# Designing a minibinder for MntR

The target is the bacterial transcriptional regulator MntR.

Target sequence: MEDVWKQFEENNITHSAAHHILAVKDLRESRGYARVTDVAKYLNITTGSASTNLKNLKNKGLVIEDDNRFLALSTEGRSLAEAVLLRKQLFFQFLIDVLGVSPEQAEIDACKTEHLISGETAGKLQKFLSQFKQAA

Starting binder sequence: SAEEFRRRADRLRRYFAELREVHLSEAGRFAPYFDAYLRMFEQAYAAGESLPVLRRPVDDLEAIVEALVRRLRALGVPEAEAVVRKYR

Folding the sequences together gives this model.
């Protein structure tokens, strides 16, 4: 599990990059394919903005585009998507279960902080939540 | 009973999935969290955990679904109401 957090930090992923990777993942899982225009619509951004961000992710080896212009995550891209989601999930759980934040606000706050929390903090949070559930 | 919590979790899974069909991106904002609590429930159920341990993730699943419904209503997505009625 430590490798996933280290990979997230080592790739220096930004908030925008995280959102694009997760959009590709969700679109493929829900409808079976993802194109640049689908990602733009999903994220509520311009097609030009999505194209630029996705090109950068392709250059980094995190996103793959086939001959039909369908996007997918590489093995490395999937690993990063999982790392981002785990960090979001842990903070969301902390906000709801420990602090009593509403799910609406917790989603917002978890989304805003997903790329700002270090691997060390995420790991300690995961341990805390495991122990907190057992005590509660 | 544990079986009652399992039936509630299964119903909430279907409920969330149908809301996702209504509005993919808004449901996608909650999906990572829904999936996490669903996994927590499934692991606790398989392990034979006590009823209070089973209840917590199910209550959180319900809270997440309710938050998504409130979000869809706020955005003016009327198709959500048919799903709400089905799972009421």
């Amino acid at each position: 599990m430590e490798d996933v957090w280290k990979q997230f930090e080592e790739n220096n992923i930004t908030h925008s990059a995280a959102h694009h990777i997760l959009a590709v993942k969700d679109l493929r899982e829900s409808r079976g394919y993802a194109r640049v225009t689908d990602v733009a619509k999903y994220l509520n951004i311009t097609t030009g903005s999505a194209s630029t961000n996705l090109k950068n992710l392709k250059n980094k080896g995190l996103v793959i585009e086939d001959d039909n212009r369908f996007l997918a995550l590489s093995t490395e891209g999937r690993s990063l998507a999982e790392a981002v989601l785990l960090r979001k999930q842990l903070f969301f759980q902390f906000l709801i279960d420990v602090l009593g934040v509403s799910p609406e606000q917790a989603e917002i706050d978890a989304c805003k902080t997903e790329h700002l929390i270090s691997g060390e903090t995420a790991g300690k949070l995961q341990k805390f939540l495991s122990q907190f559930k057992q005590a509660a | 009973s544990a079986e009652e919590f399992r039936r509630r979790a299964d119903r909430l899974r279907r409920y969330f999935a149908e809301l996702r069909e209504v509005h993919l991106s808004e449901a996608g904002r909650f999906a990572p969290y829904f999936d996490a609590y669903l996994r927590m429930f499934e692991q606790a159920y398989a392990a034979g955990e006590s009823l209070p341990v089973l209840r917590r993730p199910v209550d959180d699943l319900e809270a997440i679904v309710e938050a998504l419904v409130r979000r869809l209503r706020a955005l003016g997505v009327p198709e959500a109401e048919a799903v709400v009625r089905k799972y009421r």

All structures here are computed, and every effect on binding is a prediction that has not been tested by experiment.

## Y33W

Q: What happens when Tyr33, on the binder's second helix, becomes tryptophan?

A: The design ranks far lower than the start. Tyrosine lies against the target's Lys88, Gln89, Phe92, Glu107 and Ala110, whereas tryptophan loses Gln89 and Ala110. The larger ring probably fits poorly, and new polar contacts from binder Arg29 and Arg56 do not compensate. The start remains the working design.

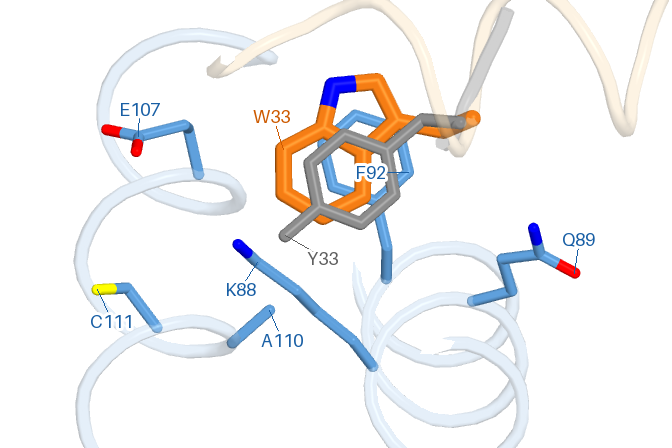
Y33W beside target Lys88, Gln89, Phe92 and Glu107, with the old side chain gray, the new one orange and target residues blue. Each close-up shows one of several predicted models, with close polar atoms joined by dashes; the discussion ignores those that don't recur across predictions.

## Y33E + Y37F

Q: Suppose binder Tyr33 becomes glutamate and Tyr37, one turn along, becomes phenylalanine?

A: Predicted binding is much worse, and both tyrosines stay. The variant cannot be placed reliably. Glutamate would bring negative charge near target Glu107, and phenylalanine lacks the hydroxyl for Tyr37's hydrogen bond to target Asp97. Either could be responsible.

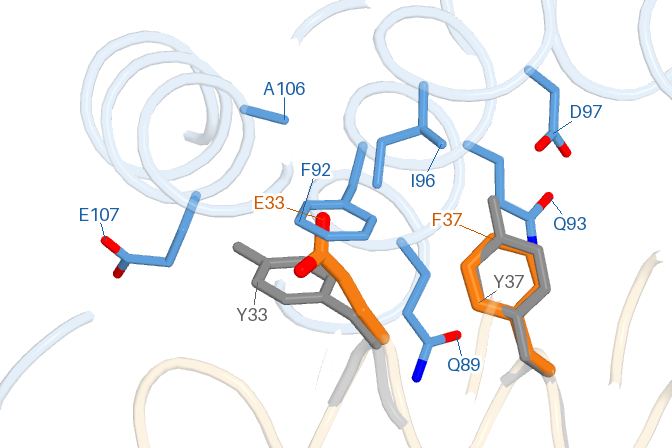
Y33E + Y37F overlaid on the earlier pose, near target Phe92, Asp97 and Glu107.

## S25D + I64L

Q: What about aspartate for Ser25 in the binder's second helix, with leucine for Ile64 in its third?

A: This design is far inferior by the score and is dropped. Ser25 touches target Tyr42 and Ile64 meets target Phe92, but their replacements' positions are uncertain. A charge beside one ring or altered branching beside the other may spoil the fit.

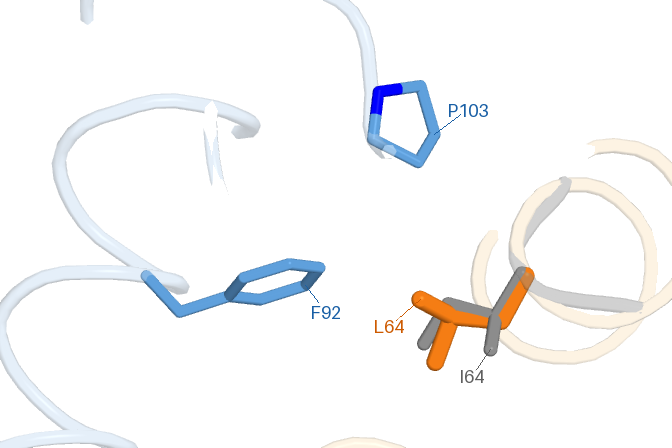
I64L superimposed on the earlier pose, beside target Phe92 and Pro103.

## S25W + A67I

Q: How does the binder fare with tryptophan at position 25 and isoleucine for Ala67 in the third helix?

A: It ranks far lower, so neither is kept. Ala67 sits against target Pro103 and Glu104, and Ser25 against Tyr42. Enlarging these small residues may crowd the interface, though no dependable bound arrangement emerges to show where.

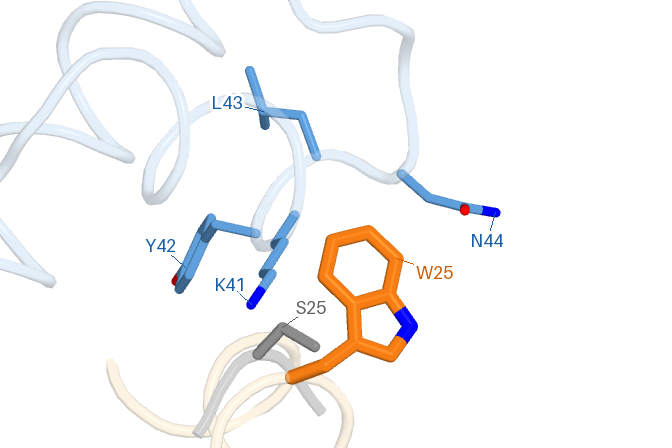
S25W near target Lys41, Tyr42, Leu43 and Asn44.

## R29E

Q: What does reversing the charge of Arg29, in the binder's second helix, do?

A: The modelled interaction gets much weaker, and the binder's placement becomes doubtful. Arg29 rests against target Glu107, so glutamate presumably turns attraction into repulsion. The start is still the working design.

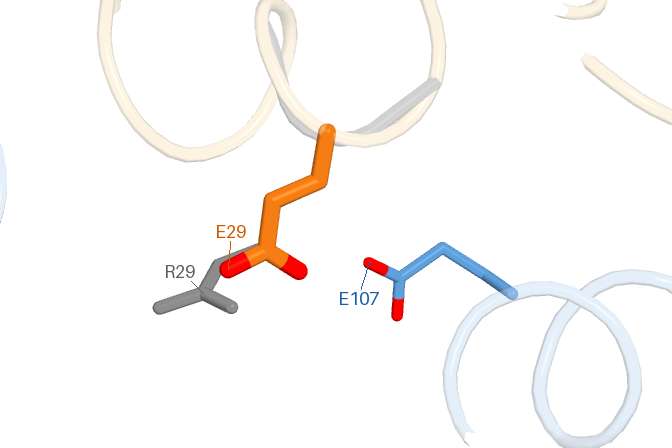
R29E laid onto the earlier pose, next to target Glu107.

## L24F + A82E

Q: What if Leu24 in the binder's second helix becomes phenylalanine, and Ala82 in its fourth becomes glutamate?

A: The pair ranks higher and becomes the working design. Leucine touches target Tyr42, while phenylalanine also reaches Leu27, Ser30 and Arg31. Binder position 82 has no consistent target contact before or after. Broader packing is a tempting explanation, but this comparison cannot separate the two substitutions.

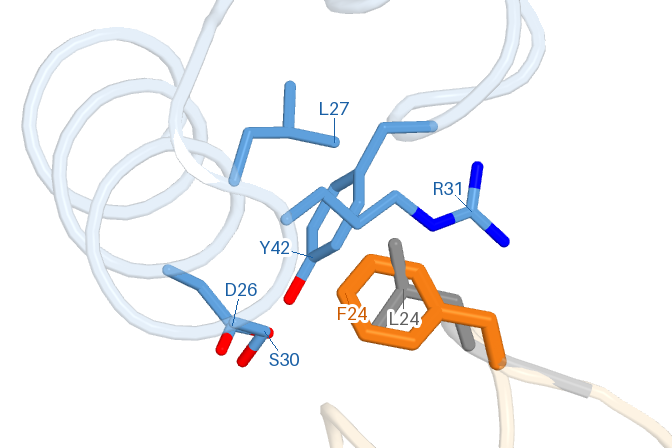
L24F among target Asp26, Leu27, Ser30, Arg31 and Tyr42.

## R29I + A67L

Q: How do two hydrophobic substitutions do, isoleucine for binder Arg29 and leucine for Ala67?

A: The design is predicted to bind far worse and is set aside. It has no trustworthy pose. In the working design Arg29 forms a salt bridge with target Glu107, which isoleucine cannot make. Leucine may also be too bulky beside target Pro103 and Glu104.

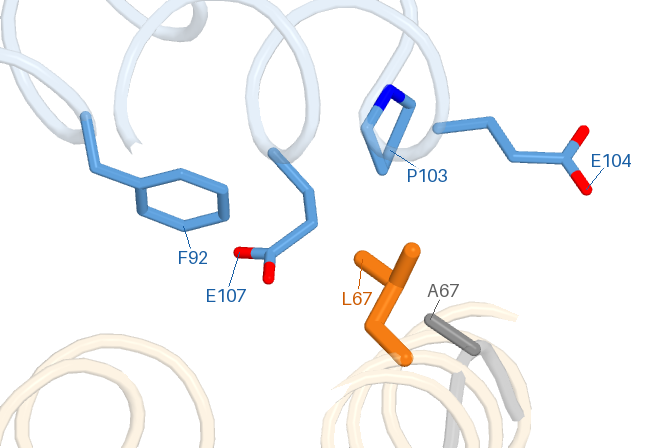
A67L with target Phe92, Pro103, Glu104 and Glu107.

## R29P + Y37M

Q: And proline at binder position 29, together with methionine for Tyr37?

A: By the score this is greatly inferior, and the working design stands. The binding geometry is unresolved. Proline gives up the salt bridge to target Glu107 and may distort the helix. Methionine removes a ring that meets target Phe92, Gln93 and Ile96, along with the hydrogen bond to Asp97. Their separate costs are unknown.

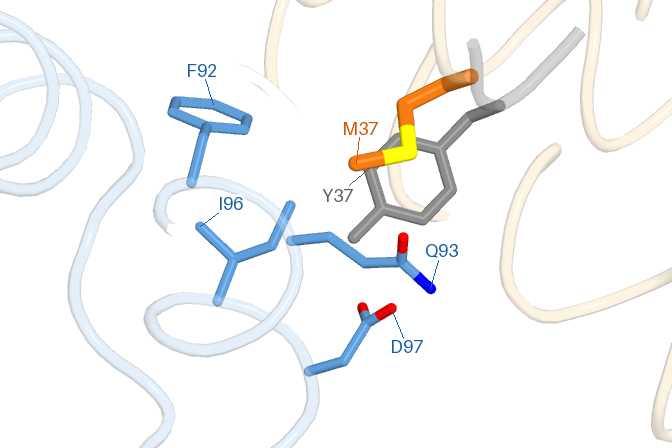
Y37M beside target Phe92, Gln93, Ile96 and Asp97.

## R20N

Q: What follows when Arg20, in the binder's first helix, becomes asparagine?

A: The modelled interaction gets weaker, so arginine stays. Its salt bridge to target Asp26 disappears, and the shorter, neutral asparagine finds no lasting partner. Binder Phe30 gains target Glu104, but binder Phe24, Ser25 and Arg71 lose contacts with Leu27, Tyr42 and Glu107, respectively. The bridge may therefore help seat the whole binder.

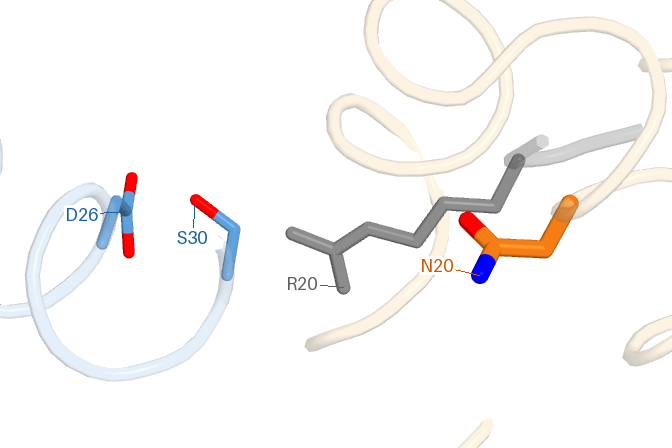
R20N near target Asp26 and Ser30.

## F24Q

Q: How does glutamine compare with phenylalanine at binder position 24?

A: It ranks far lower and is discarded. Phe24 covers target Leu27, Ser30, Arg31 and Tyr42, while the glutamine variant has no convincing placement. A polar amide is probably a poor partner for the nonpolar surfaces of those side chains.

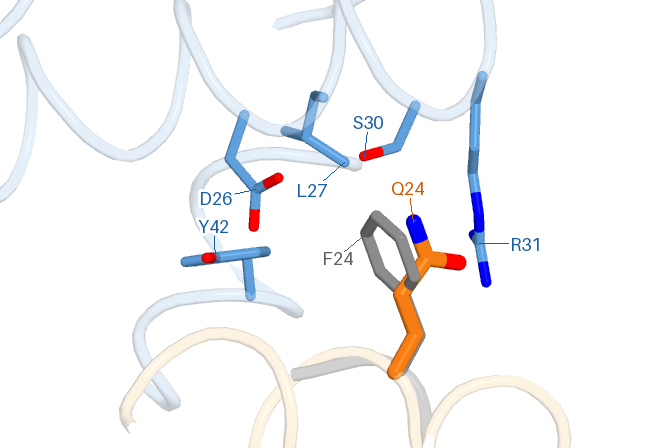
F24Q overlaid on the earlier pose, among target Leu27, Ser30, Arg31 and Tyr42.

## A67K

Q: What is the effect of lysine in place of binder Ala67?

A: Binding is predicted to be much worse, and alanine is retained. Lysine might seem a natural partner for target Glu104, yet the complex can no longer be modelled with confidence. Alanine's spot against target Pro103 and Glu104 may be too tight, which would also fit the designs carrying isoleucine or leucine here.

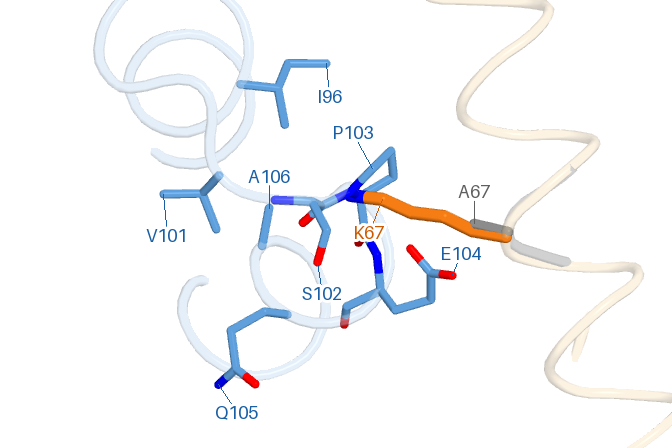
A67K superimposed on the earlier pose, near target Ile96, Pro103 and Glu104.

## F24L

Q: What if binder Phe24 returns to leucine while Glu82 remains?

A: The design ranks about the same, and the working design keeps Phe24. Leucine touches target Arg31 and Tyr42 but gives up Leu27 and Ser30, so the ring's extra reach appears to matter little. Glu82 may thus have contributed to the earlier gain, though the contacts do not explain how.

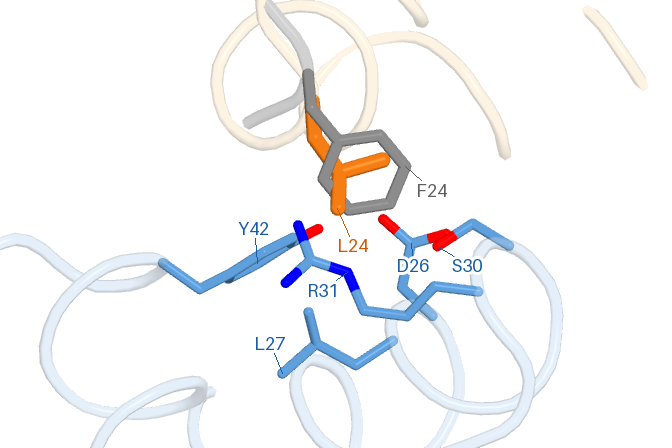
F24L with target Leu27, Ser30, Arg31 and Tyr42.

## D60N

Q: Suppose Asp60, in the binder's third helix, becomes asparagine?

A: The modelled interaction gets stronger, and D60N joins the working design. Aspartate touches target Ile96 but holds its negative charge close to target Asp97. Asparagine is similar in size, uncharged, and hydrogen bonds to Asp97. Trading repulsion for a hydrogen bond likely explains the gain, even though binder positions 37 and 60 both lose contact with Ile96.

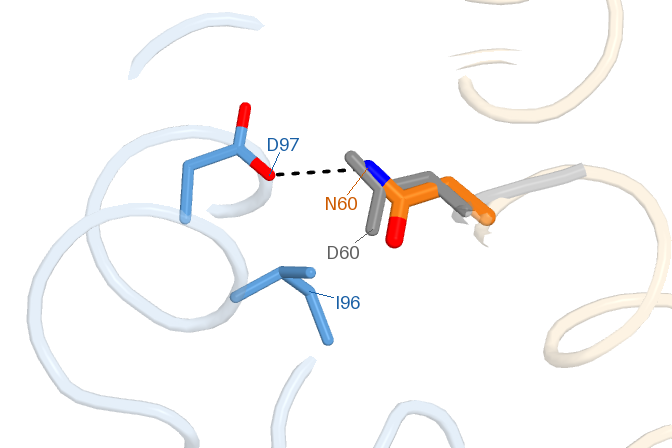
D60N beside target Ile96 and Asp97.

## F24W

Q: What does a larger ring, tryptophan, do at binder position 24?

A: It is inferior by the score, so Phe24 stays. Tryptophan still meets target Ser30, Arg31 and Tyr42 but loses Leu27. Taken with leucine and glutamine, this suggests that the patch prefers a hydrophobic side chain of moderate size.

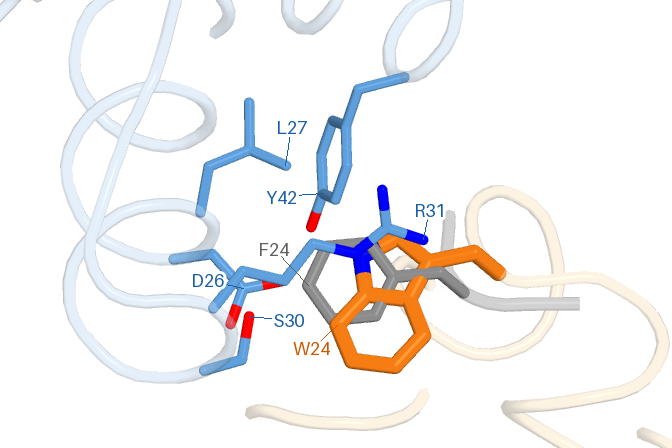
F24W among target Leu27, Ser30, Arg31 and Tyr42.

## A36L + A80V

Q: What comes of leucine for Ala36 in the binder's second helix, plus valine for Ala80 in its fourth?

A: This design is predicted to bind better, and both substitutions are carried forward. Position 36 lies against target Gln89 before and after, while position 80 makes no regular target contact. Leucine may cover Gln89 more fully, or valine may affect the binder's own fold. The contacts do not settle it.

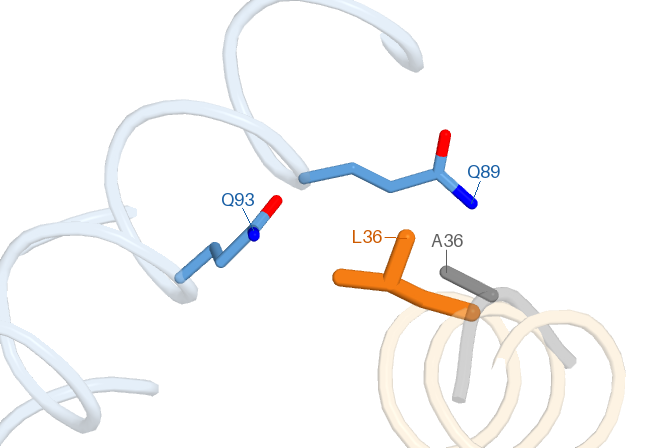
A36L next to target Gln89 and Gln93.

## Y33L

Q: How does leucine fare in place of binder Tyr33?

A: It ranks far below the working design, which keeps tyrosine. Leucine retains target Phe92 but exchanges Lys88, Gln89 and Glu107 for Ile96 and Pro103. Binder Tyr37 also gains Ile96, and Ile64 gains Pro103, hinting at a shifted interface. Since tryptophan also ranks far lower, this site seems to need tyrosine's particular shape or chemistry more than hydrophobicity alone.

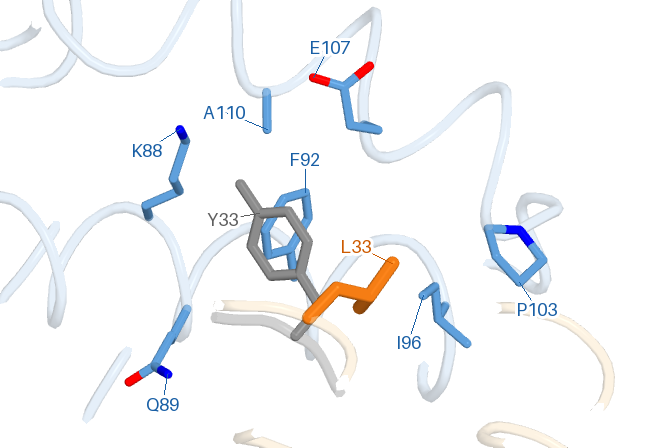
Y33L with target Lys88, Gln89, Phe92, Ile96, Pro103 and Glu107.

## L24F + A36L + D60N + A80V + A82E

The best design overall carries these five substitutions. It ranks far higher than the start, and its interface is predicted with confidence.

Final binder sequence: SAEEFRRRADRLRRYFAELREVHFSEAGRFAPYFDLYLRMFEQAYAAGESLPVLRRPVDNLEAIVEALVRRLRALGVPEVEEVVRKYR

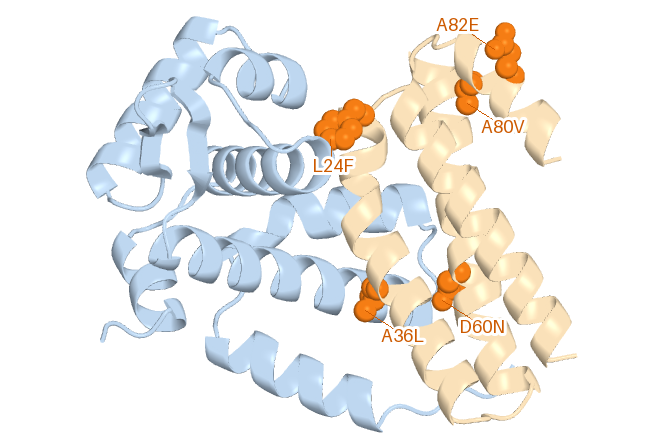
The whole final complex, with the target pale blue, the binder pale orange and side chains that differ from the start as orange spheres.

## What MntR wants from a binder

The predictions favor an interface carried mainly by the binder's second and third helices, with Tyr33, Tyr37 and Ile64 gathered around target Phe92. The case for Tyr33 is the clearest, because Tyr37 and Ile64 change only alongside other residues. At binder position 24, phenylalanine or leucine suits the patch by target Tyr42. Small alanine is preferred at 67, against target Pro103 and Glu104. Leucine at 36 is favored together with valine at 80.

Around this packing, the predictions favor complementing the target's acidic residues: binder Arg20 for Asp26, Arg29 for Glu107, and a neutral hydrogen bond donor, Asn60, for Asp97. In the final model, binder Arg56 also forms a salt bridge with Asp97, and Arg71 with Glu104 and Glu107.

They disfavor negative charge beside those acids, losing Arg20, glutamine or tryptophan at 24, replacing Tyr33, and added bulk at 67. Extra contacts alone are an unreliable guide, since a design can gain new ones and still be predicted to bind worse.